# Design review: a minibinder for a Rufibacter response regulator

The target is a response regulator from Rufibacter.

Target sequence: MLMVMEPTKKVLLVDDDGVYLFLLKRLLKKHSSVGEVVSAGDGAEALSMLSVDADLGTLPQVIISDIEMPGMDGITFAKELARLGLVDYCHTQVILNSGKVSYEKLDWSVEIPSIAYLPKPLTKADLLNILA

Starting binder: RRRRRRRRDDDDDDEDEEEEDDDDERRDRERRRAVNLVKKMIREDVDMDPKVKNRNIRKLDRAYKQGDGTIIKYAPMYISLLLDDDDLQ

This is the structural model for those sequences.
């Protein structure tokens, strides 16, 4: 019997740190569930890409965004994503990822419902949980 | 003038300064190796635009010299995961 392959996940990384993006992309692509990893340098670029994806039916299953970025930051991005209704949170996991400790102290369920938070750098356990 | 070597080698509560220095040097060597490997991986990447390669390599070099970049502190872990024969699982 031929194995029926599950559809692979598309991951969008939103971060202005090109080295972090490069390493994360390579780590993510080591997981068999990951088919495509795309990136944006700020929130405005990410929203533009997601608007196109929504029209084409190619929305990512995972969005991982930095908070502190030049241009549109990750908090503004997450709020605009919610306001525009671009993703279905039952099918798209959205994660804010920051190295700034003060963001760990926030109650993200109150700040931006349906968004998760993880500190930088993402660990192996974090990545496995995200891709589970 | 402050004496920064007030600690004594025969003090049971003190950490051995030589042992700490050896661990710090080992961690720095690991970070240096990791940074060099990341730079090699960037140079060899077939999809990355050359201008972006140069920017990323310069960013790595600056972060390494400053010792403060998040990725420099965790680069050995990421490299270890990338070199592991197993899939990420």
């Amino acid at each position: 019997m031929l194995m029926v392959m599950e559809p692979t996940k598309k991951v969008l990384l939103v971060d202005d740190d090109g080295v972090y993006l490069f390493l994360l992309k390579r780590l993510l692509k080591k997981h068999s569930s990951v088919g495509e990893v795309v990136s944006a340098g700020d929130g405005a670029e990410a929203l533009s890409m997601l608007s196109v994806d929504a029209d084409l039916g190619t929305l990512p299953q995972v969005i991982i965004s930095d908070i502190e970025m030049p241009g549109m930051d990750g908090i503004t991005f997450a709020k605009e994503l919610a306001r525009l209704g671009l993703v279905d949170y039952c099918h798209t996991q959205v994660i804010l990822n920051s190295g700034k400790v003060s963001y760990e102290k926030l109650d993200w369920s109150v700040e931006i419902p349906s968004i998760a938070y993880l500190p930088k750098p993402l660990t192996k356990a974090d990545l496995l949980n995200i891709l589970a | 003038r402050r004496r920064r070597r007030r600690r004594r080698d025969d003090d049971d509560d003190d950490e051995d300064e030589e042992e700490e220095d050896d661990d710090d040097e080992r961690r720095d060597r690991e970070r240096r190796r990791a940074v060099n490997l990341v730079k090699k991986m960037i140079r060899e990447d077939v999809d990355m635009d050359p201008k972006v390669k140069n920017r990323n390599i310069r960013k790595l070099d600056r972060a390494y010299k400053q010792g403060d970049g998040t990725i420099i502190k965790y680069a050995p872990m990421y490299i270890s995961l990338l070199l592991d024969d197993d899939d990420l699982q």

All structures and shifts in binding described here are computed predictions, not measurements.

## The binder's tail and helices 2 and 3

Round 1 applies L60F+D84A+Q89E, and the variant is expected to bind about as well as the starting design, which remains the baseline. In helix 2, Phe60 meets target Val19 as leucine did. In the tail, Ala84 keeps a hydrogen bond to target Lys30, since that bond uses the binder's backbone. Glu89 trades faint contacts with target His31, Lys124 and Leu128 for a hydrogen bond to Ser32.

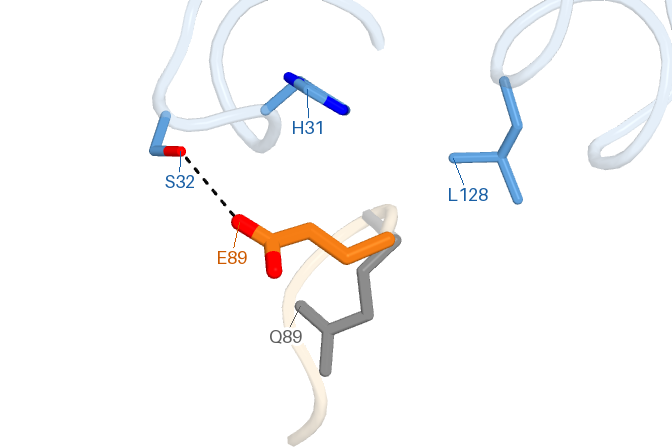
Q89E beside target His31, Ser32 and Leu128, with the old side chain gray, the new one orange and target residues blue. Throughout, dashed lines are the polar contacts of just the one model drawn; the description keeps to bonds found in a majority of the models.

Round 2 makes the single replacement A75V, which is expected to give a stronger binder and becomes the baseline. Ala75, in helix 3, had no lasting target contact, and valine only grazes target Val19 and Leu23. More happens next door: binder Tyr74 gains contact with target Val19 and hydrogen bonds to Asp17 and the Tyr20 backbone. Meanwhile, binder Thr70 leaves target Lys120, and binder Ile71 leaves target Val19 and Leu23. The branched side chain may help by settling the helix into a position that suits Tyr74.

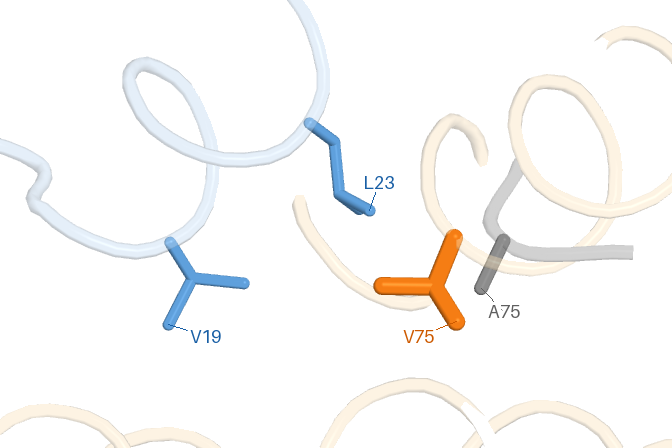
A75V with target Val19 and Leu23.

With D87Y in round 3, predicted binding is essentially unchanged, and the baseline stays. Binder Asp87 formed a salt bridge with target Lys124, whereas tyrosine lies against target Leu27, Lys30, Lys124 and Leu127. Binder Leu88 also shifts from target Leu27 to His31 and Leu127. The wider nonpolar contact may offset the lost charge pair.

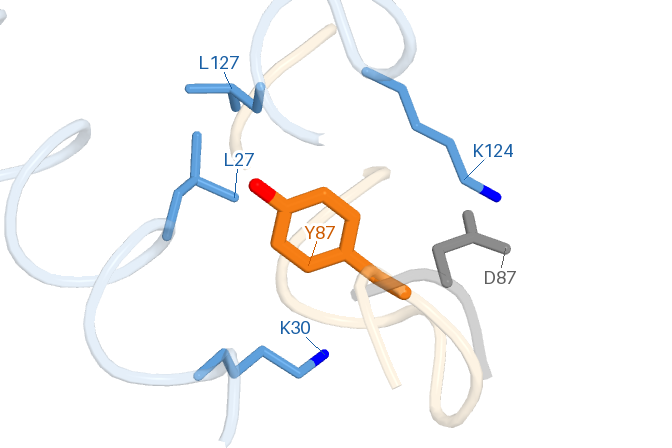
D87Y with target Leu27, Lys30, Lys124 and Leu127.

## The loop facing target Phe22 and Arg26

Round 4 tries D45Y, and the result is expected to be a much weaker binder. In the baseline, binder Asp45 rests against target Phe22 and forms a salt bridge with Arg26. The variant cannot be placed reliably on the target, so its contacts are unknown. Losing the negative charge and crowding the loop with a large ring are both plausible causes. Asp45 stays.

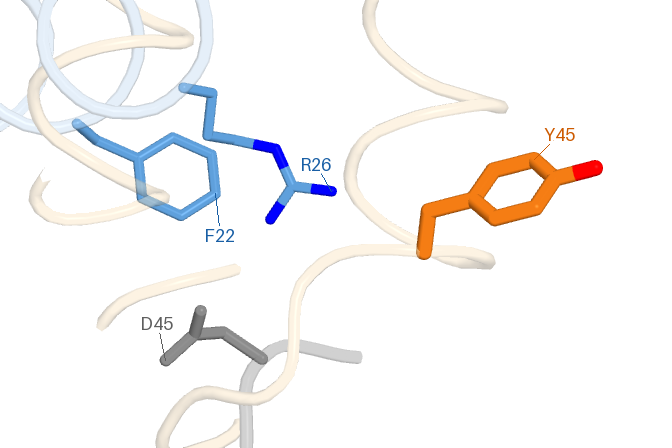
D45Y with target Phe22 and Arg26, the variant overlaid on the baseline's pose.

## Helix 3 and neighbouring contacts

Round 5 combines I71Y+L81W+L88I, is expected to yield a weaker binder, and is not kept. Binder Tyr71 reaches target Val19, and Trp81 adds target Thr123 to the contacts leucine made. However, binder Ile88 loses leucine's hold on target Leu27 and Leu128, while binder Tyr74 loses target Val19, Leu23 and its bond to the Tyr20 backbone. The new ring at 71 may displace Tyr74, though no single replacement can be blamed.

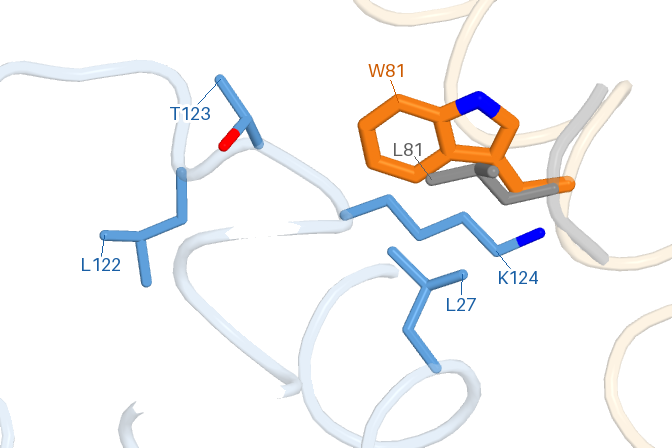
L81W with target Leu27, Leu122, Thr123 and Lys124.

The round 6 variant, Y74W+L81M+D85K, is expected to be neither a stronger nor a weaker binder, so the baseline holds. Binder Trp74 keeps target Tyr20 and Pro121 but lacks tyrosine's hydrogen bonds and its reach to Val19 and Leu23. Met81 preserves leucine's contacts, and Lys85 makes no steady ones. Binder Tyr78 loses target Leu24, while the tail gains a backbone bond to target Lys30 and contact with Leu127, perhaps compensating.

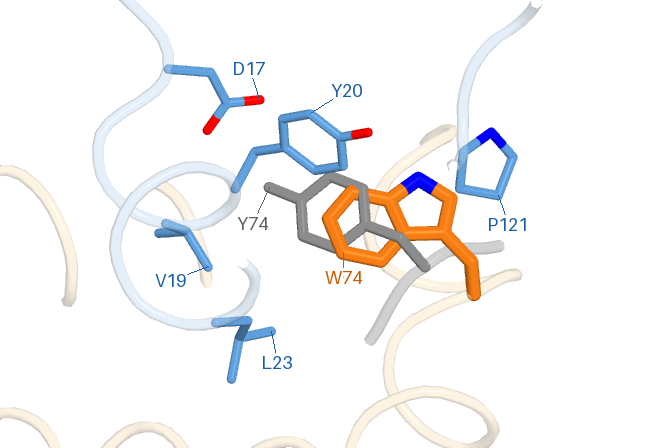
Y74W with target Asp17, Val19, Tyr20, Leu23 and Pro121.

Round 7 introduces I42K+N56L+L82I, and a far weaker binder is expected. In helix 1, Ile42 leaned on target Phe22; lysine does not, and binder Asp45 loses that ring too, although binder Val52 now reaches it. Leu56 keeps target Val19 but not Gly18, while Ile82 adds target Leu23. A charge at a nonpolar contact is a likely culprit, but the effects are not separated. All three are discarded.

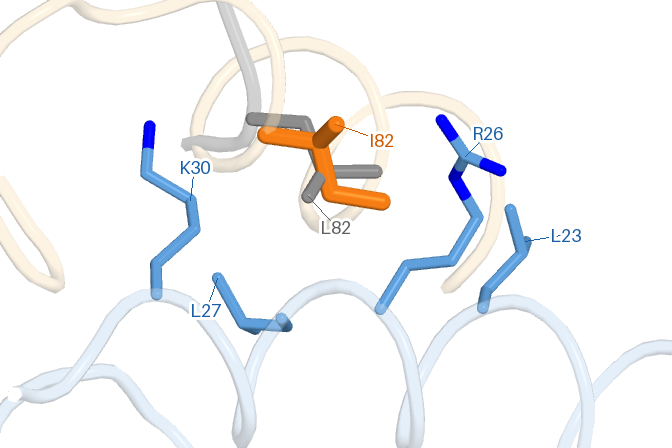
L82I with target Leu23, Arg26, Leu27 and Lys30.

Round 8 brings I79T+L81M+D87A, and this design is expected to be a stronger binder. All three join A75V in the baseline. Binder position 79 has no steady target contact before or after. Met81 still lies against target Leu27 and Lys124, but the backbones of binder residues 81 and 82 stop bonding to target Lys30. Ala87 gives up the salt bridge with target Lys124, and binder Leu88 gains target Leu127. A better-seated tail is possible, but these contacts do not clearly explain the gain.

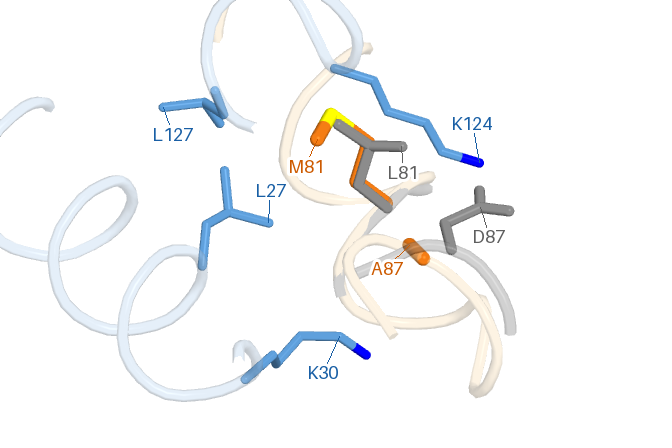
L81M+D87A with target Leu27, Lys30, Lys124 and Leu127.

## Along helix 2

K59R, in round 9, leaves expected binding about level and is not adopted. Binder Lys59 only brushes target Asp17 in the baseline, whereas arginine forms a salt bridge with it and touches target Val19. Charge pairs compete with water, which may be why this one brings no evident benefit.

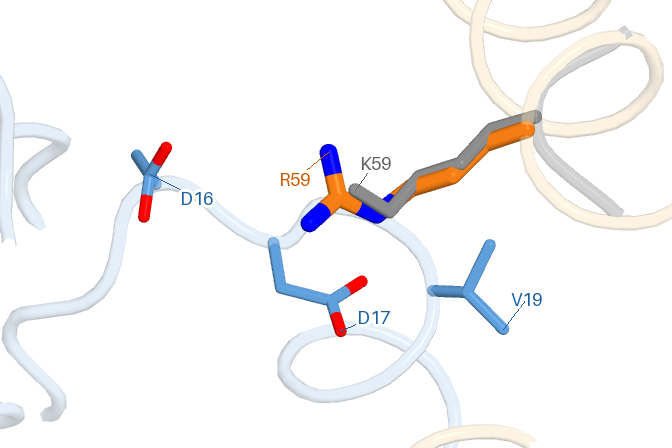
K59R with target Asp16, Asp17 and Val19.

Round 10 tests Q66N, which is expected to be a comparable binder and leaves the baseline in place. Neither amide side chain engages the target steadily, so shortening it plausibly matters little, even though binder Ile71 regains target Val19.

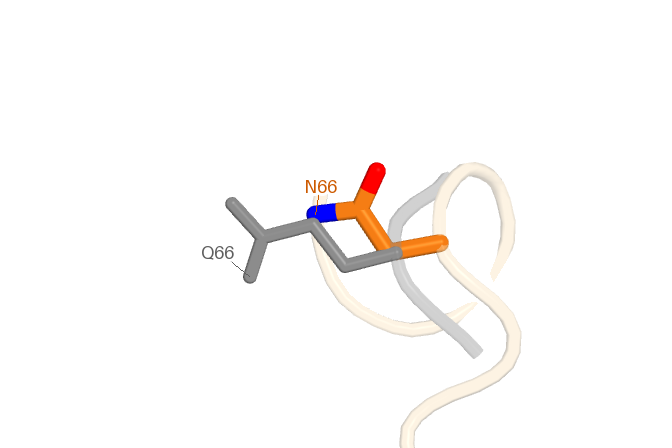
Q66N, with no target residue near enough to draw.

## Across the target helix from Val19 to Lys30

In round 11, M41V+D45L+K73F is expected to make a much weaker binder and is dropped. Binder Met41 and Asp45 both engaged target Phe22 and Arg26. Now Val41 has no stable contact, Leu45 only skims target Val19 and Leu23, and Phe73 loses lysine's contact with target Pro121. The binder sits in a different pose, possibly because the long methionine and the acidic aspartate helped fix its orientation.

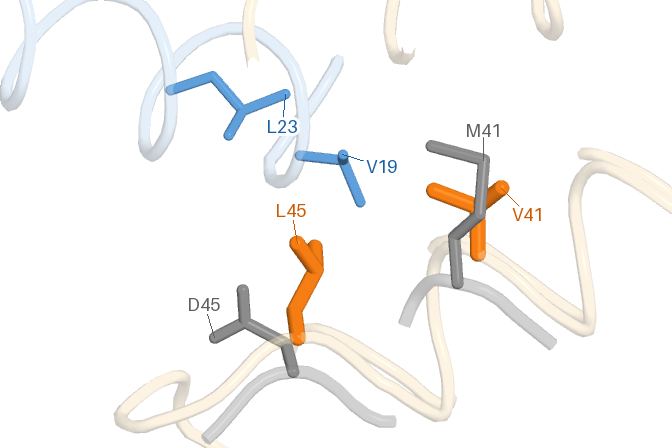
M41V+D45L with target Val19 and Leu23, the old binder overlaid on the new pose.

For round 12, K59R+L82K+D85N, the expectation is a far weaker binder, and the baseline stands. Binder Leu82 nestled against target Arg26 and Leu27, whereas lysine merely grazes Lys30. Arg59 touches target Asp17, and Asn85 remains marginal. Binder Asp45 loses its salt bridge, and Tyr74 and Tyr78 lose hydrogen bonds to target Tyr20. Since K59R alone was neutral, suspicion falls on L82K, which puts a positive charge near the target's basic side chains.

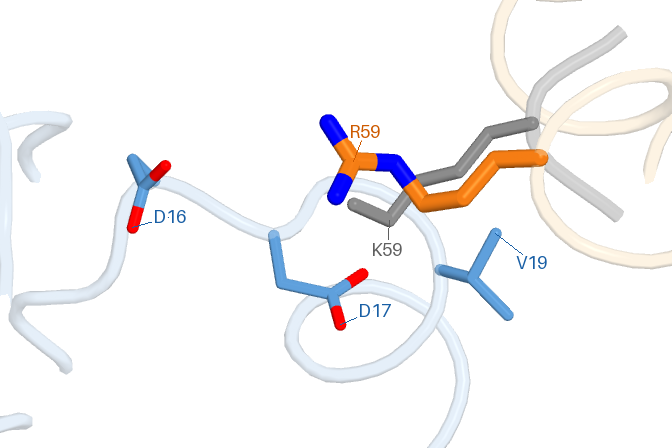
K59R with target Asp16, Asp17 and Val19.

Round 13 uses D45F+L82M+A87S and is expected to produce a much weaker binder, so nothing carries forward. Binder Phe45 still touches target Phe22 but cannot form the salt bridge with Arg26. Met82 trades target Arg26 for Leu23, keeps Leu27 and bonds to Lys30 through its backbone, while Ser87 stays peripheral. Binder Tyr78 loses target Pro121 and its hydrogen bond to Tyr20. Disengaging target Arg26 is a plausible cause, consistent with the other Asp45 variants.

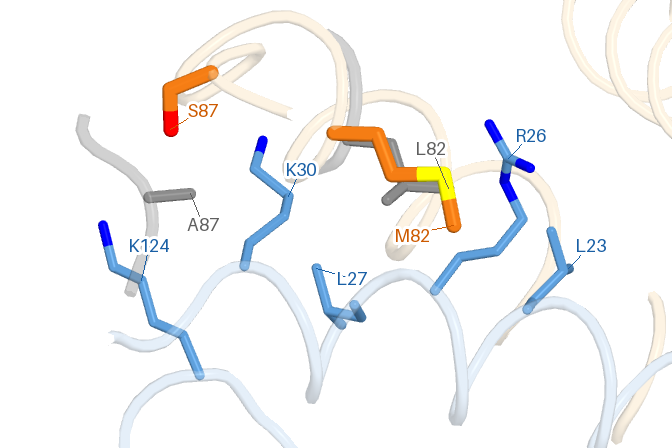
L82M+A87S with target Leu23, Arg26, Leu27, Lys30 and Lys124.

L60A+L82K+L88W, in round 14, is expected to be a far weaker binder and is set aside. The small Ala60 scarcely reaches target Val19. Lys82 leaves target Arg26 and Leu27, making only a backbone bond to Lys124. Trp88 spreads over target Lys30, His31, Leu127 and Leu128, yet binder Asp45 again loses its salt bridge and Tyr78 its bond to target Tyr20. The resemblance to round 12 points toward L82K without isolating it.

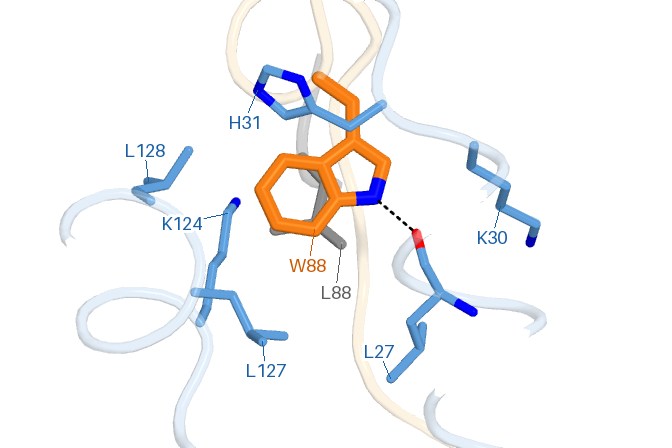
L88W with target Leu27, Lys30, His31, Lys124, Leu127 and Leu128.

## Along helix 1

Round 15 makes I42A alone, and a weaker binder is expected, so Ile42 stays. Alanine still touches target Phe22, and binder Val38 now meets that ring too. A methyl group presumably covers less of the aromatic surface than isoleucine does, which also fits the result with lysine in round 7.

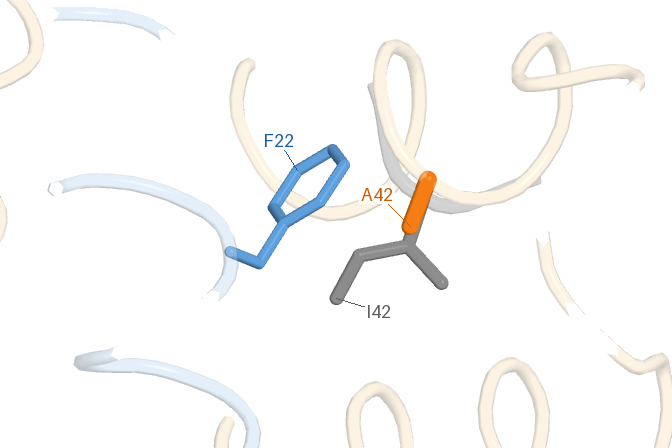
I42A with target Phe22.

After R33A in round 16, binding is expected to be much the same, and the baseline is retained. Neither arginine nor alanine holds a target contact here. Binder Ile71 picks up target Val19, to no apparent effect.

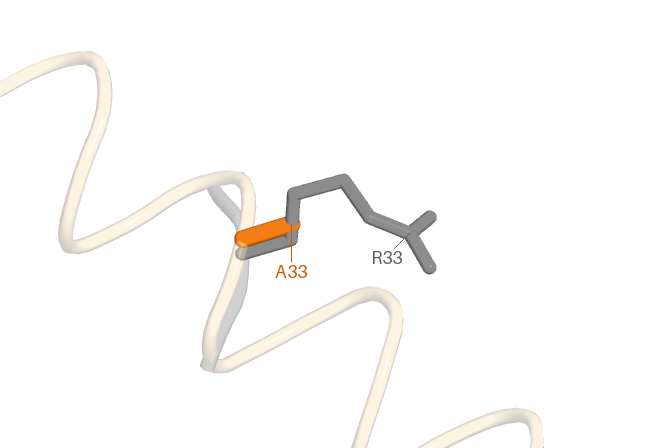
R33A, with no target residue near enough to draw.

## The whole interface

The best design carries A75V+I79T+L81M+D87A. It is expected to be a stronger binder than the start, and its interface is modelled with confidence.

Final binder: RRRRRRRRDDDDDDEDEEEEDDDDERRDRERRRAVNLVKKMIREDVDMDPKVKNRNIRKLDRAYKQGDGTIIKYVPMYTSMLLDDDALQ

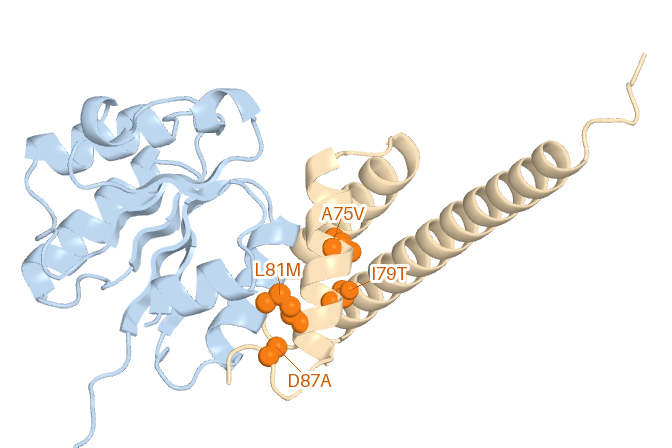
The final complex, with the target pale blue, the binder pale orange and side chains that differ from the start as orange spheres.

The predictions favor a binder that covers the target's nonpolar stretch of Val19, Phe22, Leu23 and Leu27 while pairing an acid with Arg26. On the binder, that means aspartate at 45, flanked by sizeable hydrophobic side chains at 41 and 42, and leucine at 82. Helix 3 does well with valine at 75 and with aromatic rings at 74 and 78 facing target Tyr20 and Pro121, though Tyr78 was never varied. Binder Met81 and Leu88 extend the nonpolar cover toward target Lys124, Leu127 and Leu128, with Met81 favored only as a set with Thr79 and Ala87.

The predictions argue against a bulky uncharged residue at binder position 45, a small one at 42 and, on evidence from combined replacements, lysine at 42 or 82. Added contacts from Arg59 or Tyr87 bring no expected gain, so preserving the fit around target Phe22, Arg26 and Leu27 comes first.